Substitutions in a minibinder against a HicB family antitoxin

The target was a bacterial type II toxin-antitoxin system HicB family antitoxin.

Target sequence: MMQNNTFVFTGVIIKENNEFSSICIEIDVASEGLTPEEAKSNLIEAVSLYLESAIENGLPVFRPVPKNESPLMKSPDQVTEVFDIKISLDVKVHV

Starting binder sequence: RRPRRRRRLEGGMEELDFILSKRAARELLARLLKGKKIKDADRIGHLLYIDLEDGTEIAVQANENFVMIYVKTSEADEVEEIVEEILQ

Backbone model:
Amino acid sequence: MMQNNTFVFTGVIIKENNEFSSICIEIDVASEGLTPEEAKSNLIEAVSLYLESAIENGLPVFRPVPKNESPLMKSPDQVTEVFDIKISLDVKVHV
Amino acid sequence: RRPRRRRRLEGGMEELDFILSKRAARELLARLLKGKKIKDADRIGHLLYIDLEDGTEIAVQANENFVMIYVKTSEADEVEEIVEEILQ
């Protein structure tokens, strides 16, 4: 475990009607999938791509979901999973 | 020079983000909060949110060595000056 440069972000899986949505609340990155596993896998990929692009282009990196829009506050009953996404500075995402 | 991680929003608000040492983050938070009234604070996931009554929104996450700080504020120039002073 790399404690010096690793942050732990929060992934949230939400049940929709016929699919699942996913979001990383620390950077407001979202994805989706037909299964929870697909939504989770797609989110991890989207987070990695966002962080690489943001760092390379000098864009905001840490930009959280507004508190009143967070699914953990707004719709906790639809949340099916909360999981850790390990982020290394200037490196890759670990799950 | 270094890129500025800053975005303009409606209503004169701007978003800033910083990755700072624990010492620098402590100083920044102290200056942002001094003399201010807290409207609300909560921890959601790995984030600490602090909302001030003047409309400033702060989010914080830390690891062993660093602190990530997000600030939404109408006083972005002042916040950046404070950070520049702290980092000198």

Every structure and effect described here came from computational prediction, and none was measured.

The first candidate carried the binder substitutions D40W and I69F. D40 formed a salt bridge with target K67, while I69 only grazed target F62. Taken together, the substitutions appeared binding-neutral in the prediction, so the starting design remained the parent. W40 lay against K67, and F69 had no stable target contact. Packing along the lysine's hydrocarbon stem may have made up for the lost charge pair.

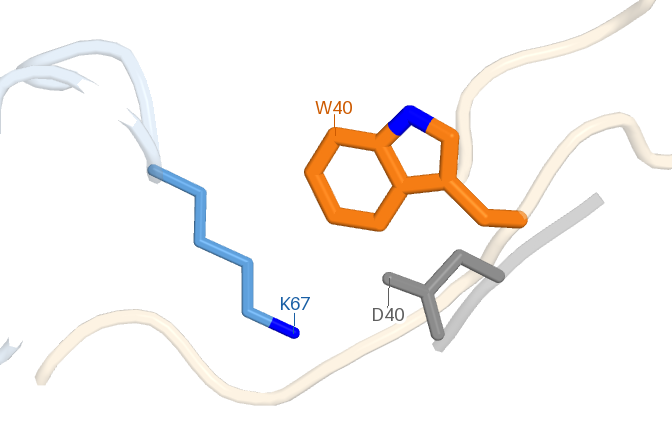
D40W beside target K67, with the old side chain in gray, the new one in orange and the target in blue. In every panel, a dashed line is a polar contact in that particular model; the discussion ignores those that don't recur across predictions.

Next came R5M and R7I in the first strand. R5 rested on target L59 and P60, and R7 sat against the like-charged target R63. With this pair, the binder was expected to bind about as tightly, and the parent stayed. M5 only brushed the target, whereas I7 packed against P60 and R63. Relief of charge repulsion may have offset the weaker contact at position 5.

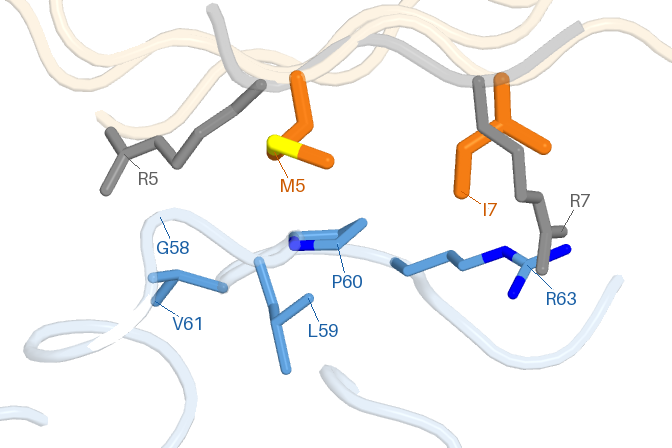
R5M and R7I with target G58, L59, P60, V61 and R63.

D51E was then paired with M68L. D51 made another salt bridge to target K67, and M68 touched target F7, F9 and F62. With both made, predicted binding was comparable, and neither was kept. E51 lost the salt bridge, and L68 reached F7 and F62 but not F9. This suggested some tolerance for a longer acid and a different aliphatic side chain at these sites.

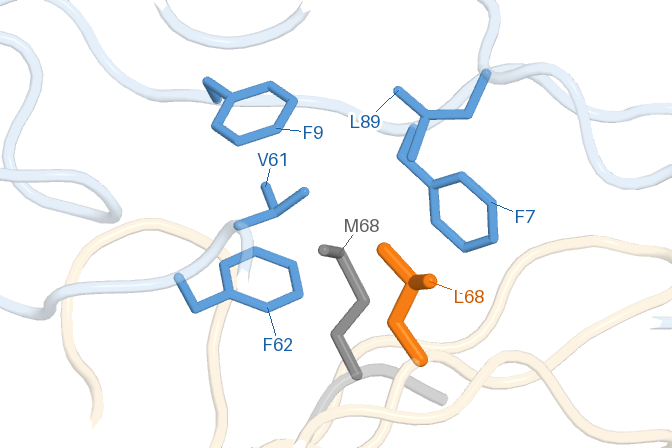
M68L with target F7, F9, V61, F62 and L89.

L47I changed a fourth-strand leucine that contacted target I25, E26, F62 and P64. Taken on its own, it appeared to favor binding strongly in the model, and this candidate became the parent. I47 kept I25, E26 and P64 but gave up F62, so the contacts did not readily explain the gain. Isoleucine's beta-branched side chain suits strands and may have steadied this one.

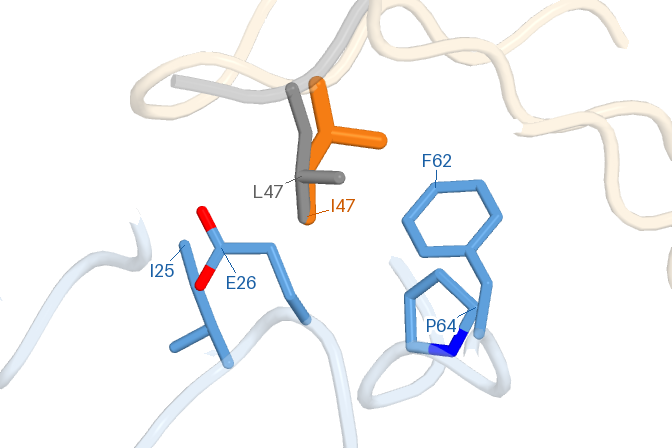
L47I with target I25, E26, F62 and P64.

The next candidate combined A24S with I47V. A24, in the first helix, had no lasting target contact, and I47 touched target I25, E26 and P64. With these changes, the binder was expected to bind just as tightly, so the parent stood. S24 skimmed target V95, and V47 lay against target F62 and P64. Valine is also beta-branched, which may be why it was tolerated.

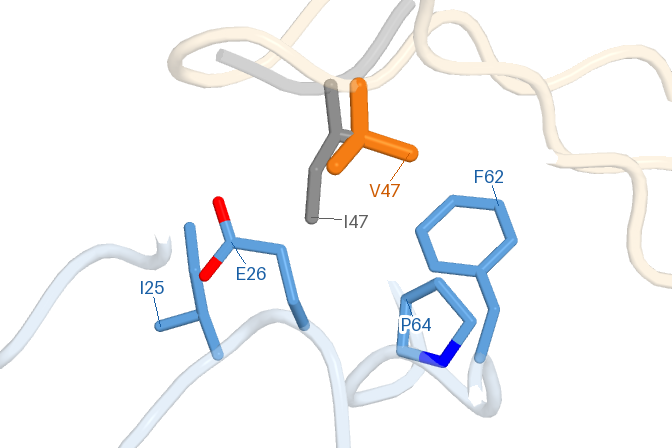
I47V with target I25, E26, F62 and P64.

I47V was also tried with D17E. Besides the I47 contacts, this involved a second-strand aspartate that touched target P60 and hydrogen-bonded to the backbone of target V61 and F62. With both made, modelled binding was far poorer, and the pair was dropped. E17 kept only the V61 hydrogen bond and leaned on F62, while V47 met target E26, F62 and P64. Since valine had been tolerated before, the likelier cause was glutamate's extra length, though it was not tested alone.

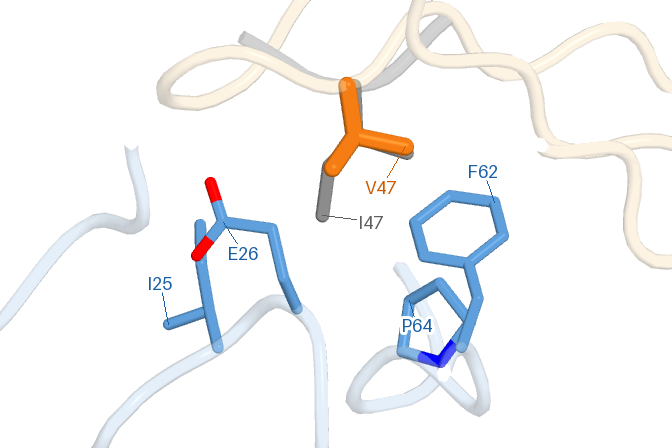
I47V, from the candidate carrying D17E, with target I25, E26, F62 and P64.

S21G and H46A altered two loops. S21 touched target V95 and shared a backbone hydrogen bond with target H94, while H46 by now only grazed target V8, T10, E26 and D84. Together they appeared to favor binding in the prediction, and both entered the parent. G21 kept the hydrogen bond, A46 made no stable contact, and binder L20 now packed against H94. Glycine's flexibility or the removal of a poorly engaged histidine could have helped, but the two could not be separated.

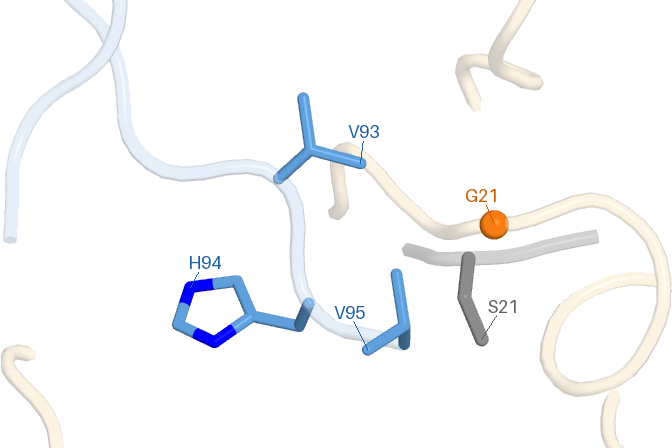
S21G with target V93, H94 and V95.

D51R reversed the charge of an aspartate paired with target K67. With it, the binder was expected to bind much less tightly, so D51 stayed. R51 found no steady partner. The earlier glutamate had also lost the salt bridge without an evident penalty, so the trouble was probably the positive charge placed near the lysine.

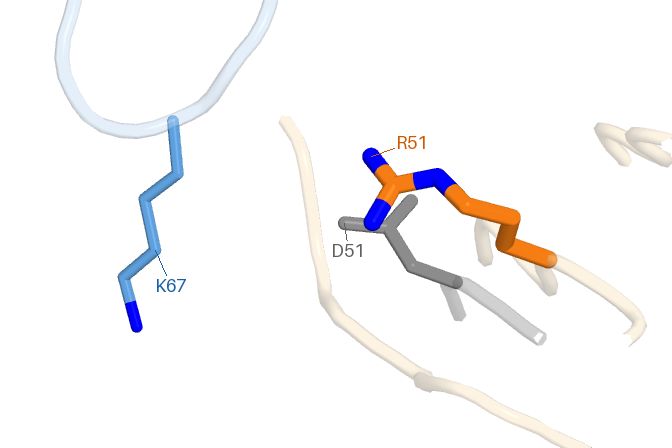
D51R with target K67.

R7Q and E15Y followed. R7 lay near target R63, and E15 packed against that same arginine. With both made, predicted binding was poorer, and the parent was retained. Q7 brushed target P60, Y15 contacted P60 and R63, and binder I47 and Y49 lost their packing against target P64. Removing an acid beside R63 may have cost more than removing a like charge gained.

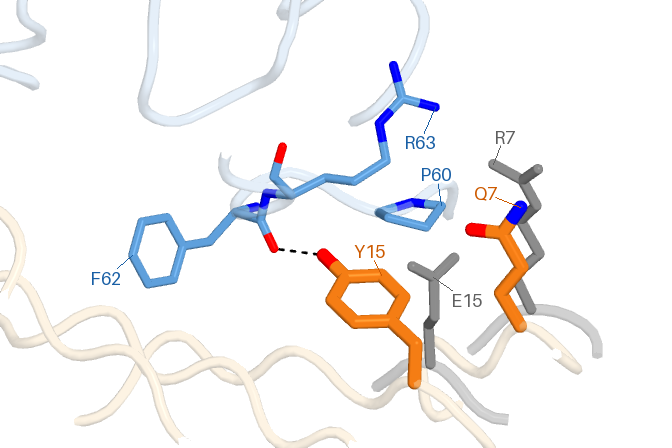
E15Y and R7Q with target P60, F62 and R63.

A59V enlarged a fifth-strand alanine that sat against target F62 and P64. Taken on its own, it appeared to disfavor binding strongly in the model and was discarded. The binder could not be placed on the target with confidence, leaving no new contacts to interpret. Plausibly, the space there suited only a methyl group.

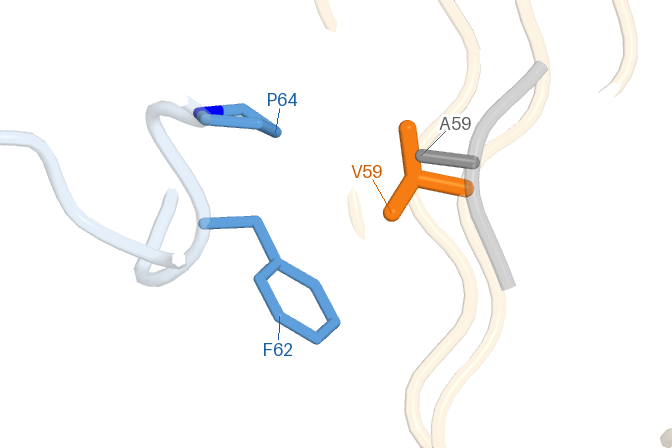
A59V with target F62 and P64.

I19F replaced a second-strand isoleucine that touched target F7, V91 and V93 and made a backbone hydrogen bond with target H94. With I19F, the binder was expected to bind about as tightly, and I19 stayed. The ring kept all those contacts and added target V61, while binder Q61 lost its hydrogen bond to target V8. This hydrophobic patch seemed to accept a larger residue without rewarding it.

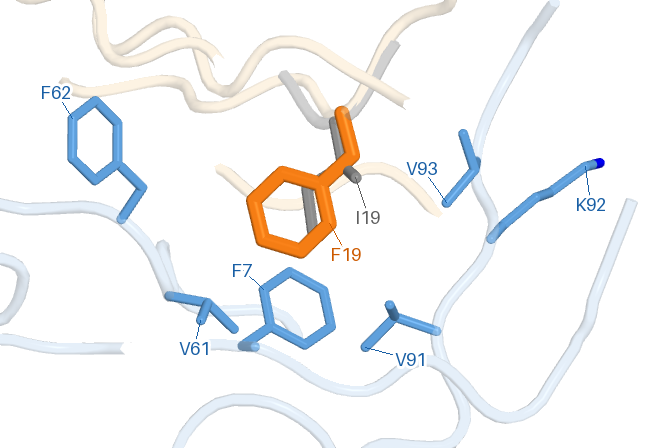
I19F with target F7, V61, F62, V91, K92 and V93.

D17E returned alongside M68F. D17 touched target P60 and F62 and bonded to the V61 and F62 backbone, while M68 sat among target F7, F9 and F62. With both made, computed binding was far poorer, and neither was carried forward. E17 kept both hydrogen bonds this time, and F68 added V61, but binder I19 lost target F7 and binder A59 lost target P64. The larger side chains may have disturbed neighboring packing, though neither could be blamed alone.

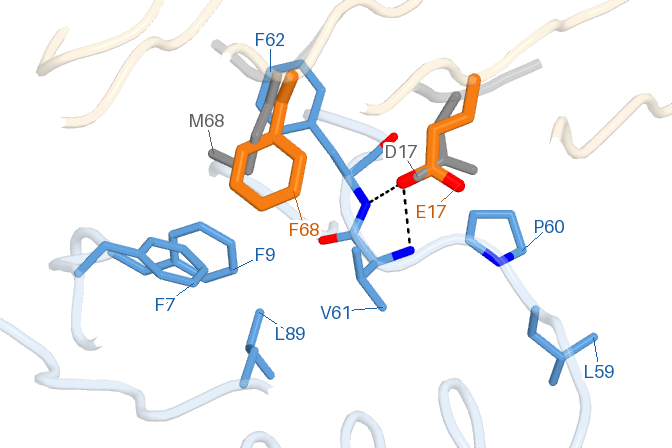
M68F and D17E with target F7, F9, P60, V61 and F62.

I19N and L20K changed adjacent residues. I19 covered target F7, V91 and V93, and L20 rested on target H94. As a pair, they appeared to disfavor binding heavily in the prediction and were rejected. N19 merely grazed target V61, K20 had no stable contact, and the binder shifted, with its R5 leaving target G58, L59 and P60. Polar side chains were probably a poor match for this largely hydrophobic surface.

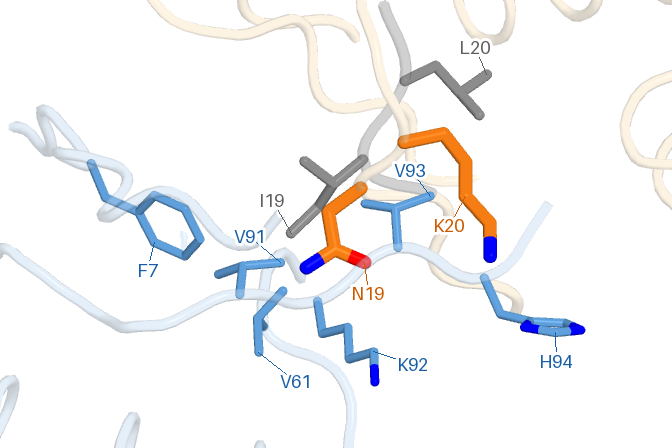
I19N and L20K with target F7, V61, V91, V93 and H94.

Another candidate joined M68Y to S74N. M68 contacted target F7, F9 and F62, while the loop residue S74 had no steady contact. With these, the binder was expected to bind far less tightly, and the parent held. Y68 gained a hydrogen bond to the F62 backbone but lost F9, N74 remained unengaged, and binder I44 lost target L72 and M73. Leucine had lost F9 without evident cost, so the rigid ring's bulk was a likelier problem, although S74N could not be excluded.

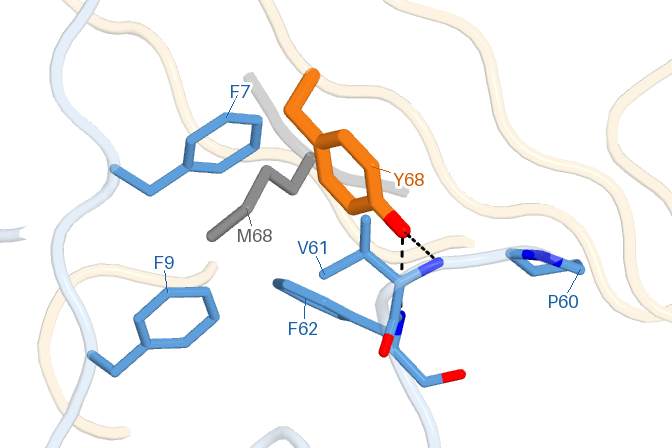
M68Y with target F7, F9, P60, V61 and F62.

A46V was combined with A59V. A46 had no lasting contact, and A59 lay against target F62 and P64. With both made, modelled binding was much poorer, so both alanines stayed. V46 skimmed target T10 and E26. V59 still touched F62 and P64, but binder I47 and Y49 came off P64. This suggested crowding around the proline and agreed with the result for A59V alone.

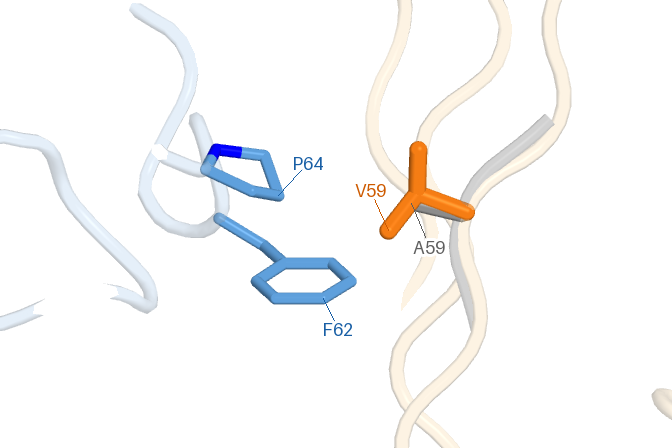
A59V, from the candidate carrying A46V, with target F62 and P64.

R2T came with Y49Q. R2 only brushed target K92, whereas Y49 packed against target P64 and K67 and hydrogen-bonded to the target V65 backbone. Together they appeared to disfavor binding strongly in the model and were set aside. T2 settled against K92, but Q49 kept just a glancing contact with P64. Losing the tyrosine's ring and hydroxyl was the more plausible cause, though it was not isolated.

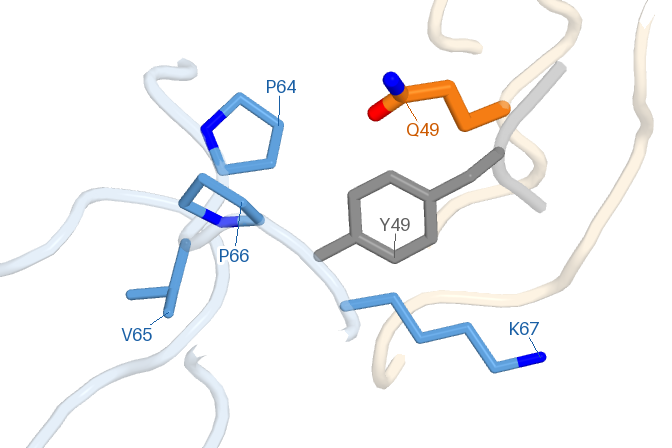
Y49Q with target P64, V65, P66 and K67.

R2S and R4A removed two N-terminal arginines that grazed target K92 and G58, respectively. With them, the binder was expected to bind more tightly, and this candidate became the parent. Neither new residue held a target contact, and binder D17 gained packing against target V61. The contacts explained little, though less positive charge near K92 may have helped.

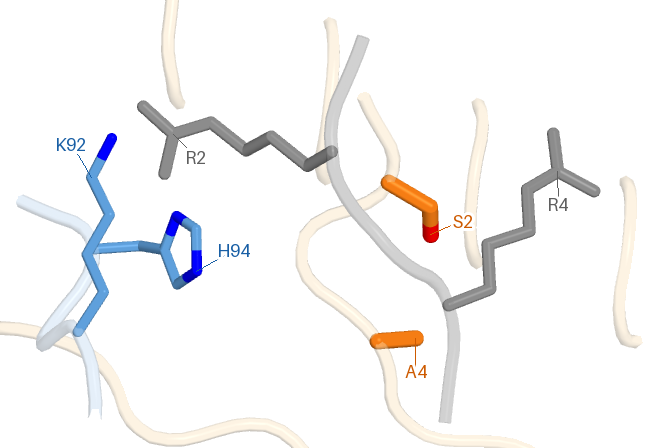
R2S and R4A with target K92 and H94.

The best design overall carried R2S, R4A, S21G, H46A and L47I. It had a confidently modelled interface and was predicted to bind far better than the starting design.

Final binder sequence: RSPARRRRLEGGMEELDFILGKRAARELLARLLKGKKIKDADRIGAILYIDLEDGTEIAVQANENFVMIYVKTSEADEVEEIVEEILQ

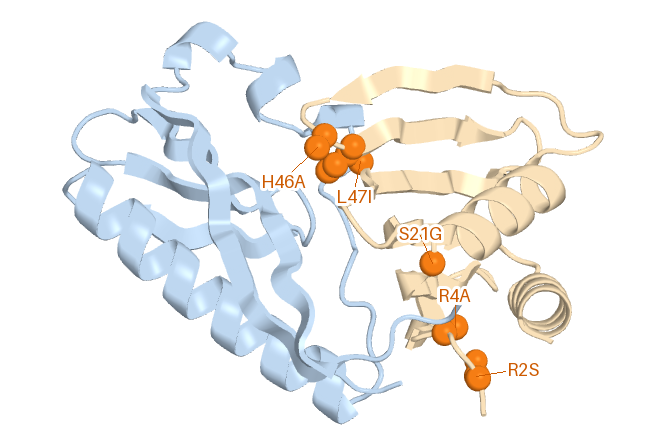
The final complex, with the target in pale blue, the binder in pale orange and side chains that differ from the start as orange spheres.

For this target, the predictions favored closely fitted strand residues over target F7, F9, F62 and P64. On the binder, that meant a beta-branched residue at 47, where isoleucine gave the clearest gain, alanine at 59, tyrosine at 49, and methionine or possibly leucine at 68. Position 19 suited a hydrophobic residue, isoleucine or phenylalanine, against target F7, V91 and V93. Aspartate was preferred at 17 for bonding to the target backbone, as were acids at 51 near target K67 and, less certainly, at 15 near target R63. Small residues at loop positions 21 and 46, and at 2 and 4, were favored as pairs.

The predictions argued against valine at 59 and arginine at 51. On the evidence of paired substitutions only, they also disfavored glutamate at 17, aromatic rings at 68, glutamine at 49, and polar residues at 19 and 20.